Biochemist: The target is the transcription elongation factor GreAB from Bacteroidota, with this sequence: MEDNIKITDLDYARLYNLLNRSKKTKTEELRNITVLENEIRRAERVDPKEISPDIVTMNSQVEVVDLDTSKSMVIKLVYPGDADFRYGKVSILSLLGSALLGYKVGSIVSFGAPLGKKEMIIKNIIYQPESNGEYSI

The starting nanobody, numbered sequentially like the target, is: EVQLVESGGGLVQPGGSLRLSCAASGFTLGDGSSSWVRQAPGKGLEWIGRIKADGITNYNPSLKSLVTISRDNSKNTLYLQMNSLRAEDTATYYCARLSDESPRRHYWGQGTTVTVSS

Structural biologist: All the structures and effects on binding here are computed predictions, not laboratory measurements.

Biochemist: Does H106L in CDR3 make a better or a worse binder?

Structural biologist: The binder's His106 rests against the target's Ile108. The prediction is a worse binder than the start, which remains the current lead. No reliable pose emerges, so I can only infer that a purely hydrophobic side chain cannot replace the polar ring.

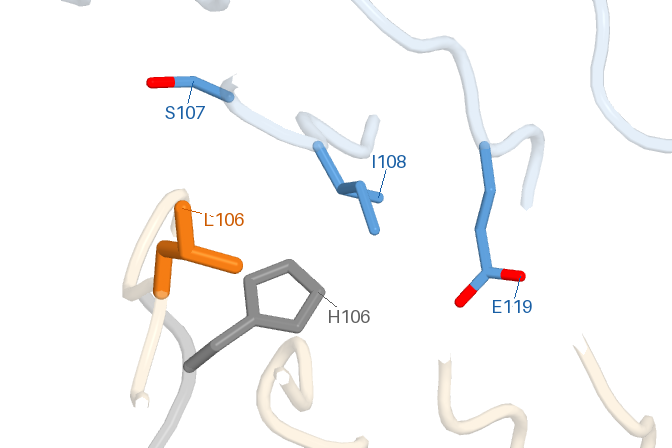
H106L near target Ser107, Ile108 and Glu119, with the old side chain gray, the new one orange and target residues blue. The close-ups each come from a single predicted structure, whose polar contacts are dashed; the text counts only contacts that most of the models share.

Biochemist: How does the framework replacement R50E compare with the current lead?

Structural biologist: Arg50 touches target Leu67 and forms salt bridges with Asp68 and Glu119. The design probably underperforms, and its placement is uncertain. Reversing the charge likely turns attraction to those acids into repulsion.

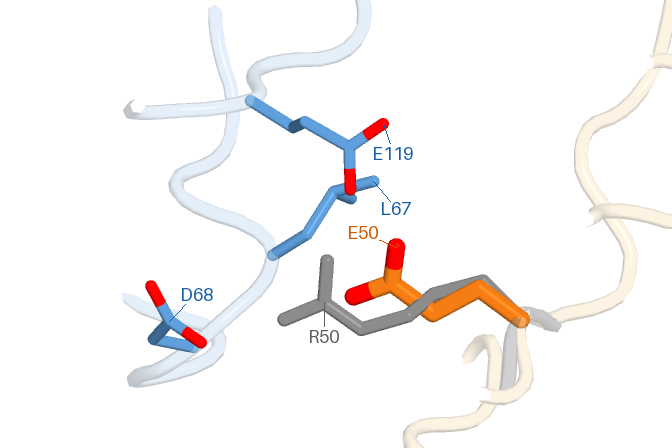
R50E laid onto the earlier pose, beside target Leu67, Asp68 and Glu119.

Biochemist: Rate R104H with R105H in CDR3: helps, hurts, or neutral?

Structural biologist: Arg104 hydrogen-bonds to target Asn32, Ser98 and, through its backbone, Tyr103, and lies against Val35, Glu39 and Ala99. The binder's Arg105 pairs with target Glu2, close to the like-charged Arg42. The combination is predicted to hurt. There is no dependable pose, and this design alone cannot separate the replacements.

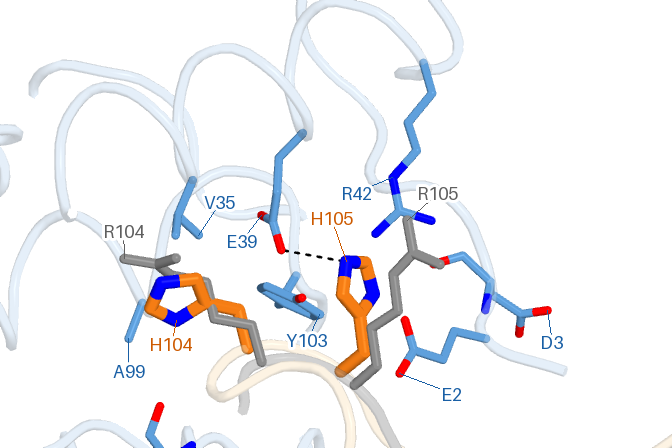
R104H and R105H among target Glu2, Val35, Glu39, Arg42 and Ala99.

Biochemist: Before I order L98E with R104F, does the pair hurt binding?

Structural biologist: Leu98 in CDR3 contacts target Ser110 and Lys117, while the binder's Arg104 reaches the target helices bearing Val35 and Ser98. Yes, predicted binding suffers. The complex is poorly defined; a charge at a packing position or a bulky ring could be responsible.

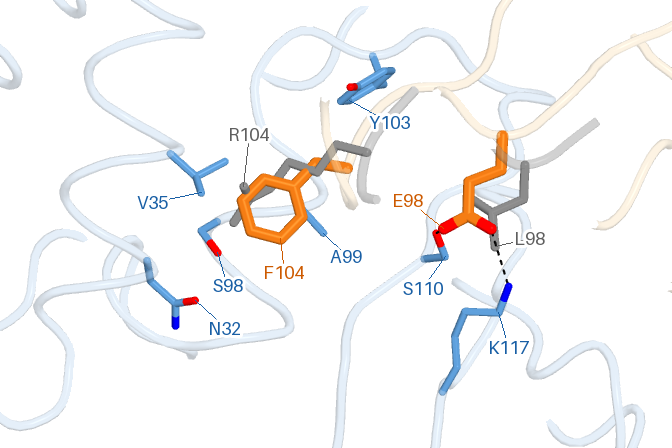
L98E and R104F near target Val35, Ser98, Ser110 and Lys117.

Biochemist: Is the binder better or worse with R105Y?

Structural biologist: This removes the arginine paired with target Glu2. It is modelled as worse, with no convincing placement. Tyrosine cannot make that salt bridge, which may explain the loss.

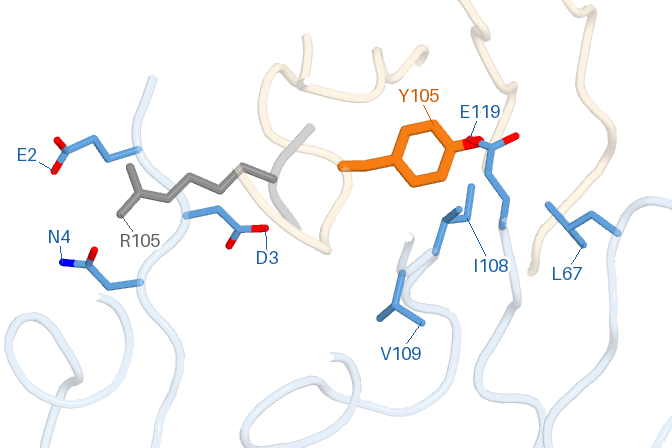
R105Y laid onto the earlier pose, with target Glu2, Asp3, Asn4 and Ile108.

Biochemist: Evaluate R104V against the current lead.

Structural biologist: That is still the start, whose Arg104 hydrogen-bonds to target Asn32 and Ser98. Valine probably underperforms it. No clear pose results; a short, branched side chain presumably lacks both the reach and the polar groups for this site.

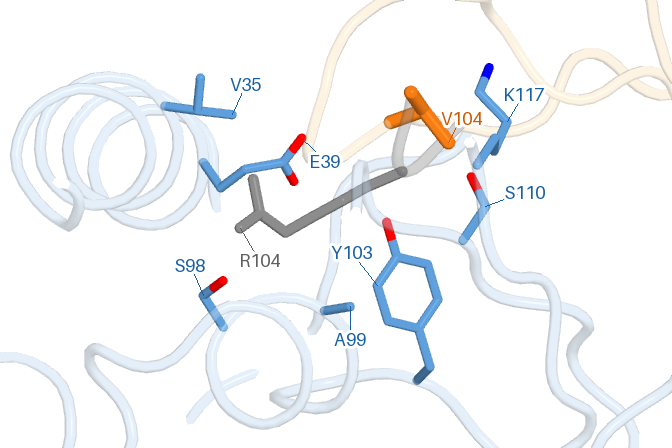
R104V near target Val35, Glu39, Ser98 and Ala99.

Biochemist: Does R104H alone help, hurt, or change nothing?

Structural biologist: It replaces the same arginine, lying against target Val35, Glu39, Ser98 and Ala99. It helps in the prediction and becomes the current lead. His104 keeps contact with target Val35 and Ala99 and hydrogen-bonds to the Ser110 backbone, while binder Ser99 gains a hydrogen bond to target Glu2. A compact polar ring seems to suit this spot between helices and strand. That also implicates R105H in the earlier double histidine result.

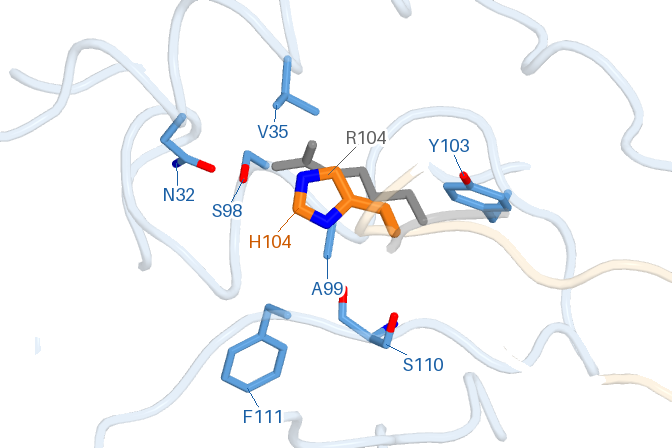
R104H among target Val35, Ser98, Ala99, Ser110 and Phe111.

Biochemist: Before H104F goes on the order sheet, does it hurt binding?

Structural biologist: It replaces the histidine bonded to the backbone of target Ser110. Yes, computed binding suffers badly, and the pose becomes unreliable. Phenylalanine is larger and cannot make that hydrogen bond, so a ring alone appears insufficient.

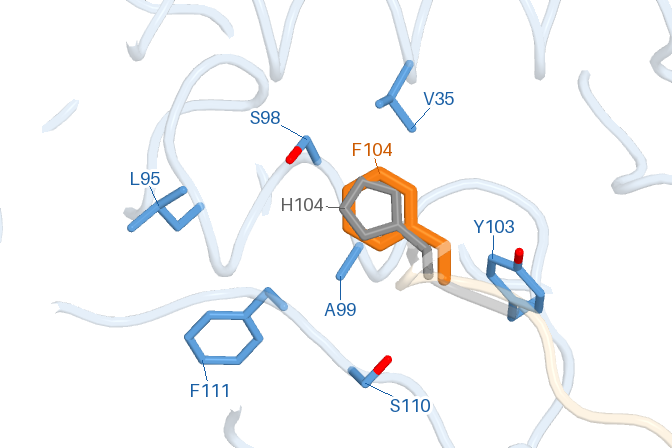
H104F near target Val35, Leu95, Ala99, Ser110 and Phe111.

Biochemist: Does P103E in CDR3 give a better or a worse binder?

Structural biologist: Pro103 touches target Val35, and its backbone hydrogen-bonds to Ser110. Neither; predicted binding stays comparable, and the current lead keeps proline. Glu103 preserves both contacts and adds a salt bridge to target Arg31, which perhaps only repays the cost of taking those charges out of water.

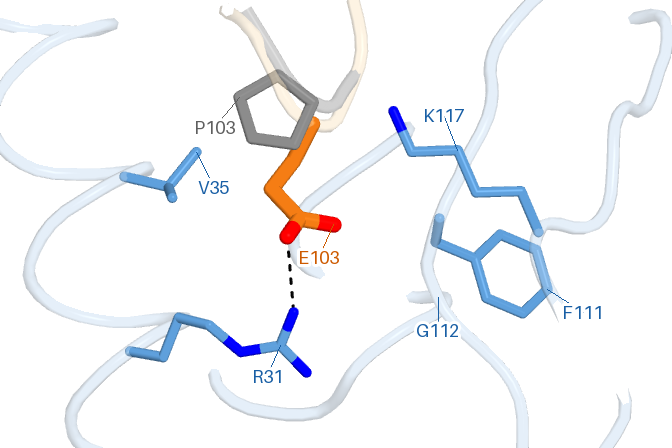
P103E near target Arg31, Val35 and Phe111.

Biochemist: How does H106D compare?

Structural biologist: In the current lead, His106 lies along target Ile108 and Val109, hydrogen-bonding to the Ile108 backbone and to Glu119. Aspartate probably underperforms by a wide margin. It yields no trustworthy pose, plausibly because it loses the ring's packing and brings negative charge toward that glutamate.

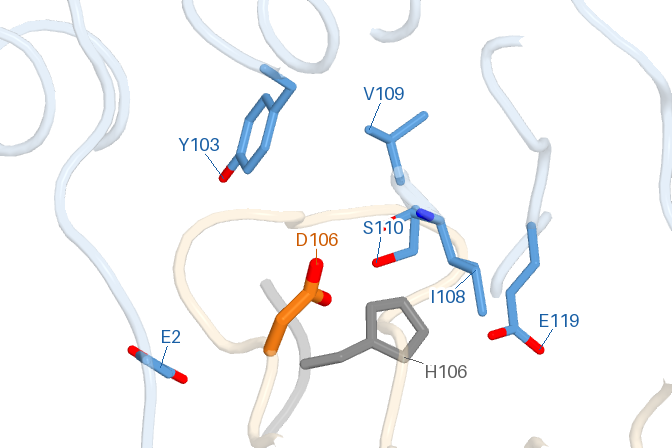
H106D laid onto the earlier pose, beside target Ile108, Val109 and Glu119.

Biochemist: Rate S33D in CDR1.

Structural biologist: Ser33 hydrogen-bonds to target Glu119. The replacement is expected to hurt greatly. The binder finds no settled position, and repulsion between the neighboring carboxylates is the likely cause.

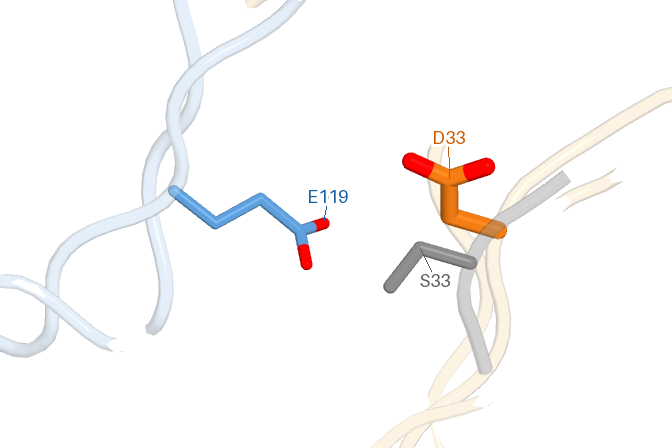
S33D beside target Glu119.

Biochemist: If I order T28I with L98G, does binding suffer?

Structural biologist: Thr28 in CDR1 has no consistent target contact, and Leu98 leans on target Lys117. No, the pair actually helps predicted binding, and both join His104 in the current lead. Ile28 still makes no steady contact, and Gly98 only grazes that lysine. Elsewhere, binder His104 gains target Phe111, while binder Trp108 and the His106 backbone engage target Asp3. Glycine may let CDR3 settle closer, but neither replacement appears alone, so the credit stays with the pair.

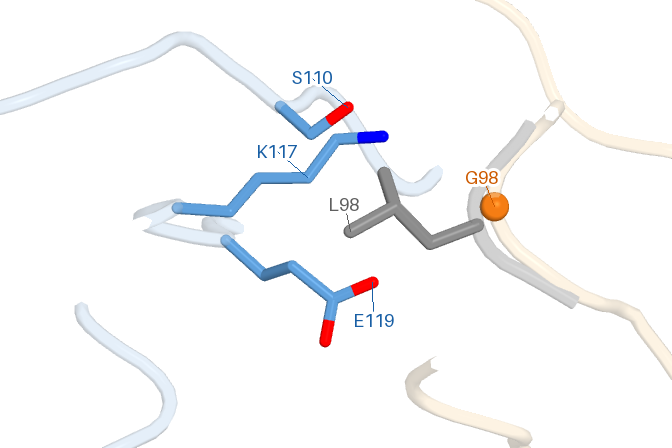
L98G near target Ser110, Lys117 and Glu119.

Biochemist: Is Y107K in CDR3 a better or a worse binder?

Structural biologist: Tyr107 sits against target Glu2. A worse binder, by prediction. Lys107 finds no lasting partner despite its complementary charge. Binder His104 gains target Tyr103, but binder Pro103 and Trp108 lose their packing against target Val35 and Asp3, respectively, and binder Arg105 loses a hydrogen bond to target Asn4. The tyrosine may help position the loop.

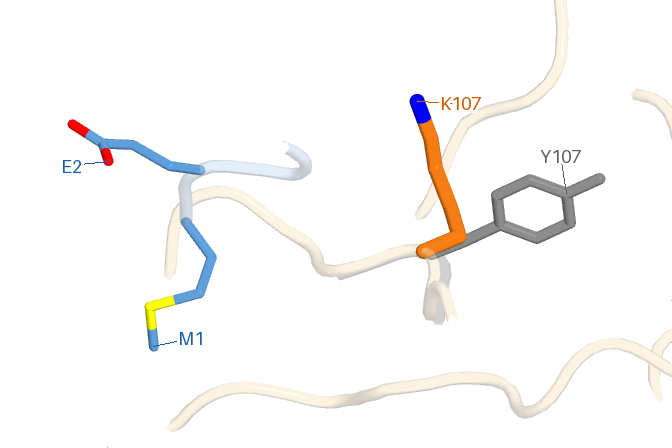
Y107K near target Met1 and Glu2.

Biochemist: Evaluate R105T against the current lead.

Structural biologist: Arg105 now forms salt bridges with target Glu2 and Glu39 and hydrogen-bonds to Asn4 and the Asp3 backbone. Threonine probably falls far short. No credible pose remains, suggesting that arginine's reach and charge outweigh any repulsion from nearby target Arg42.

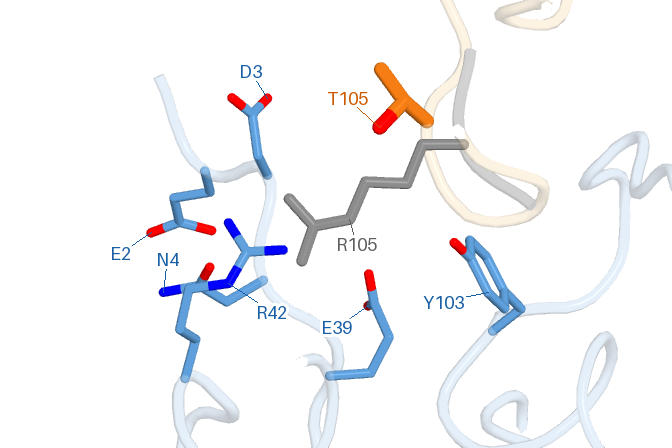
R105T among target Glu2, Asp3, Asn4, Glu39 and Arg42.

Biochemist: S35T in CDR1: helps, hurts, or neutral?

Structural biologist: The binder's Ser35 just brushes target Ile108. Threonine is predicted to hurt severely. It presses against that isoleucine and the pose shifts. Binder Leu45 trades target Gly106 for Val105, and binder Arg50 and His106 gain contacts. However, binder Trp47 loses target Ile108, and binder Pro103 loses its backbone bond to target Ser110. The extra methyl group may act as a wedge.

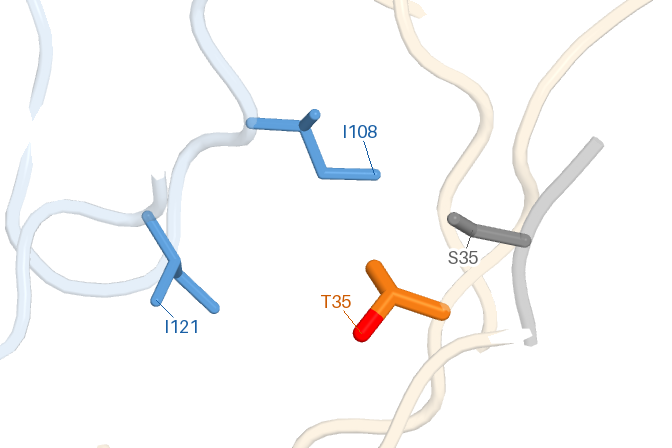
S35T beside target Ile108 and Ile121.

Biochemist: Before I order S33H, does it hurt binding?

Structural biologist: This again replaces the serine hydrogen-bonded to target Glu119. No, modelled binding improves, and the design becomes the current lead. His33 packs against the glutamate in place of that bond. The ring presumably offers more contact surface without aspartate's negative charge.

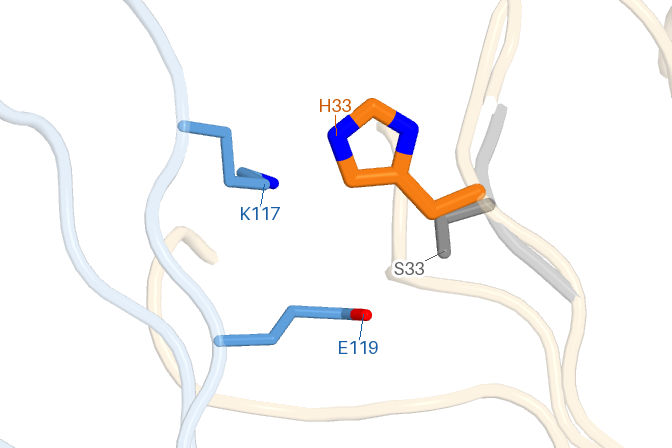
S33H near target Lys117 and Glu119.

Biochemist: Does H104V with R105N make a better or a worse binder?

Structural biologist: His104 contacts target Ser98, Ala99, Ser110 and Phe111, while binder Arg105 lies along the target's N-terminus and pairs with Glu39. The prediction is a far worse binder, with no well-defined pose. Losing either the polar ring or the long cation could account for it.

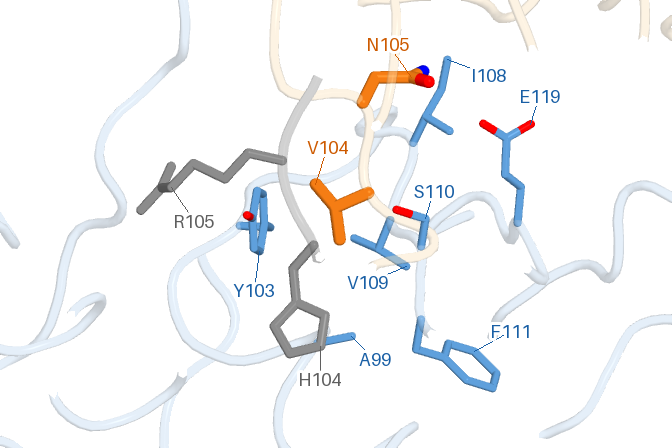
H104V and R105N laid onto the earlier pose, with target Ala99, Tyr103, Ser110 and Phe111.

Biochemist: Which design ranks best overall?

Structural biologist: The one carrying T28I, S33H, L98G and R104H. It is predicted to bind far better than the start, with moderate confidence in its interface. Its sequence is: EVQLVESGGGLVQPGGSLRLSCAASGFILGDGHSSWVRQAPGKGLEWIGRIKADGITNYNPSLKSLVTISRDNSKNTLYLQMNSLRAEDTATYYCARGSDESPHRHYWGQGTTVTVSS

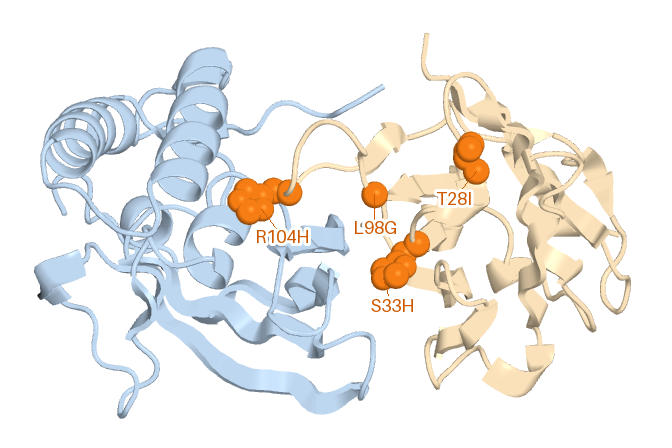
The final complex, with the target pale blue, the binder pale orange and side chains that differ from the start as orange spheres.

Biochemist: What does this target want from a binder?

Structural biologist: The predictions favor a CDR3 that combines packing with polar contacts. At binder position 104, histidine fits against target Ala99 and Phe111 while hydrogen-bonding to Ser98 and the Ser110 backbone. Position 105 favors arginine, reaching target Glu39 and the N-terminus. Position 106 favors histidine along the target's Ile108 strand, and 107 favors tyrosine over lysine. Position 103, which bonds through its backbone, accepts proline or glutamate, and Gly98 is supported only together with Ile28.

Outside that loop, the target's acidic Asp68 and Glu119 are met by the binder's positive Arg50 and Lys52 and the ring of His33. Binder Trp47 covers the target's hydrophobic Leu67, Ile108 and Ile121, although neither it nor binder Lys52 is varied here.

The predictions disfavor acids at binder positions 33, 50 and 106, all facing target Glu119. They also argue against purely hydrophobic side chains at 104 or 106, giving up the arginine at 105, and even a little added bulk at 35.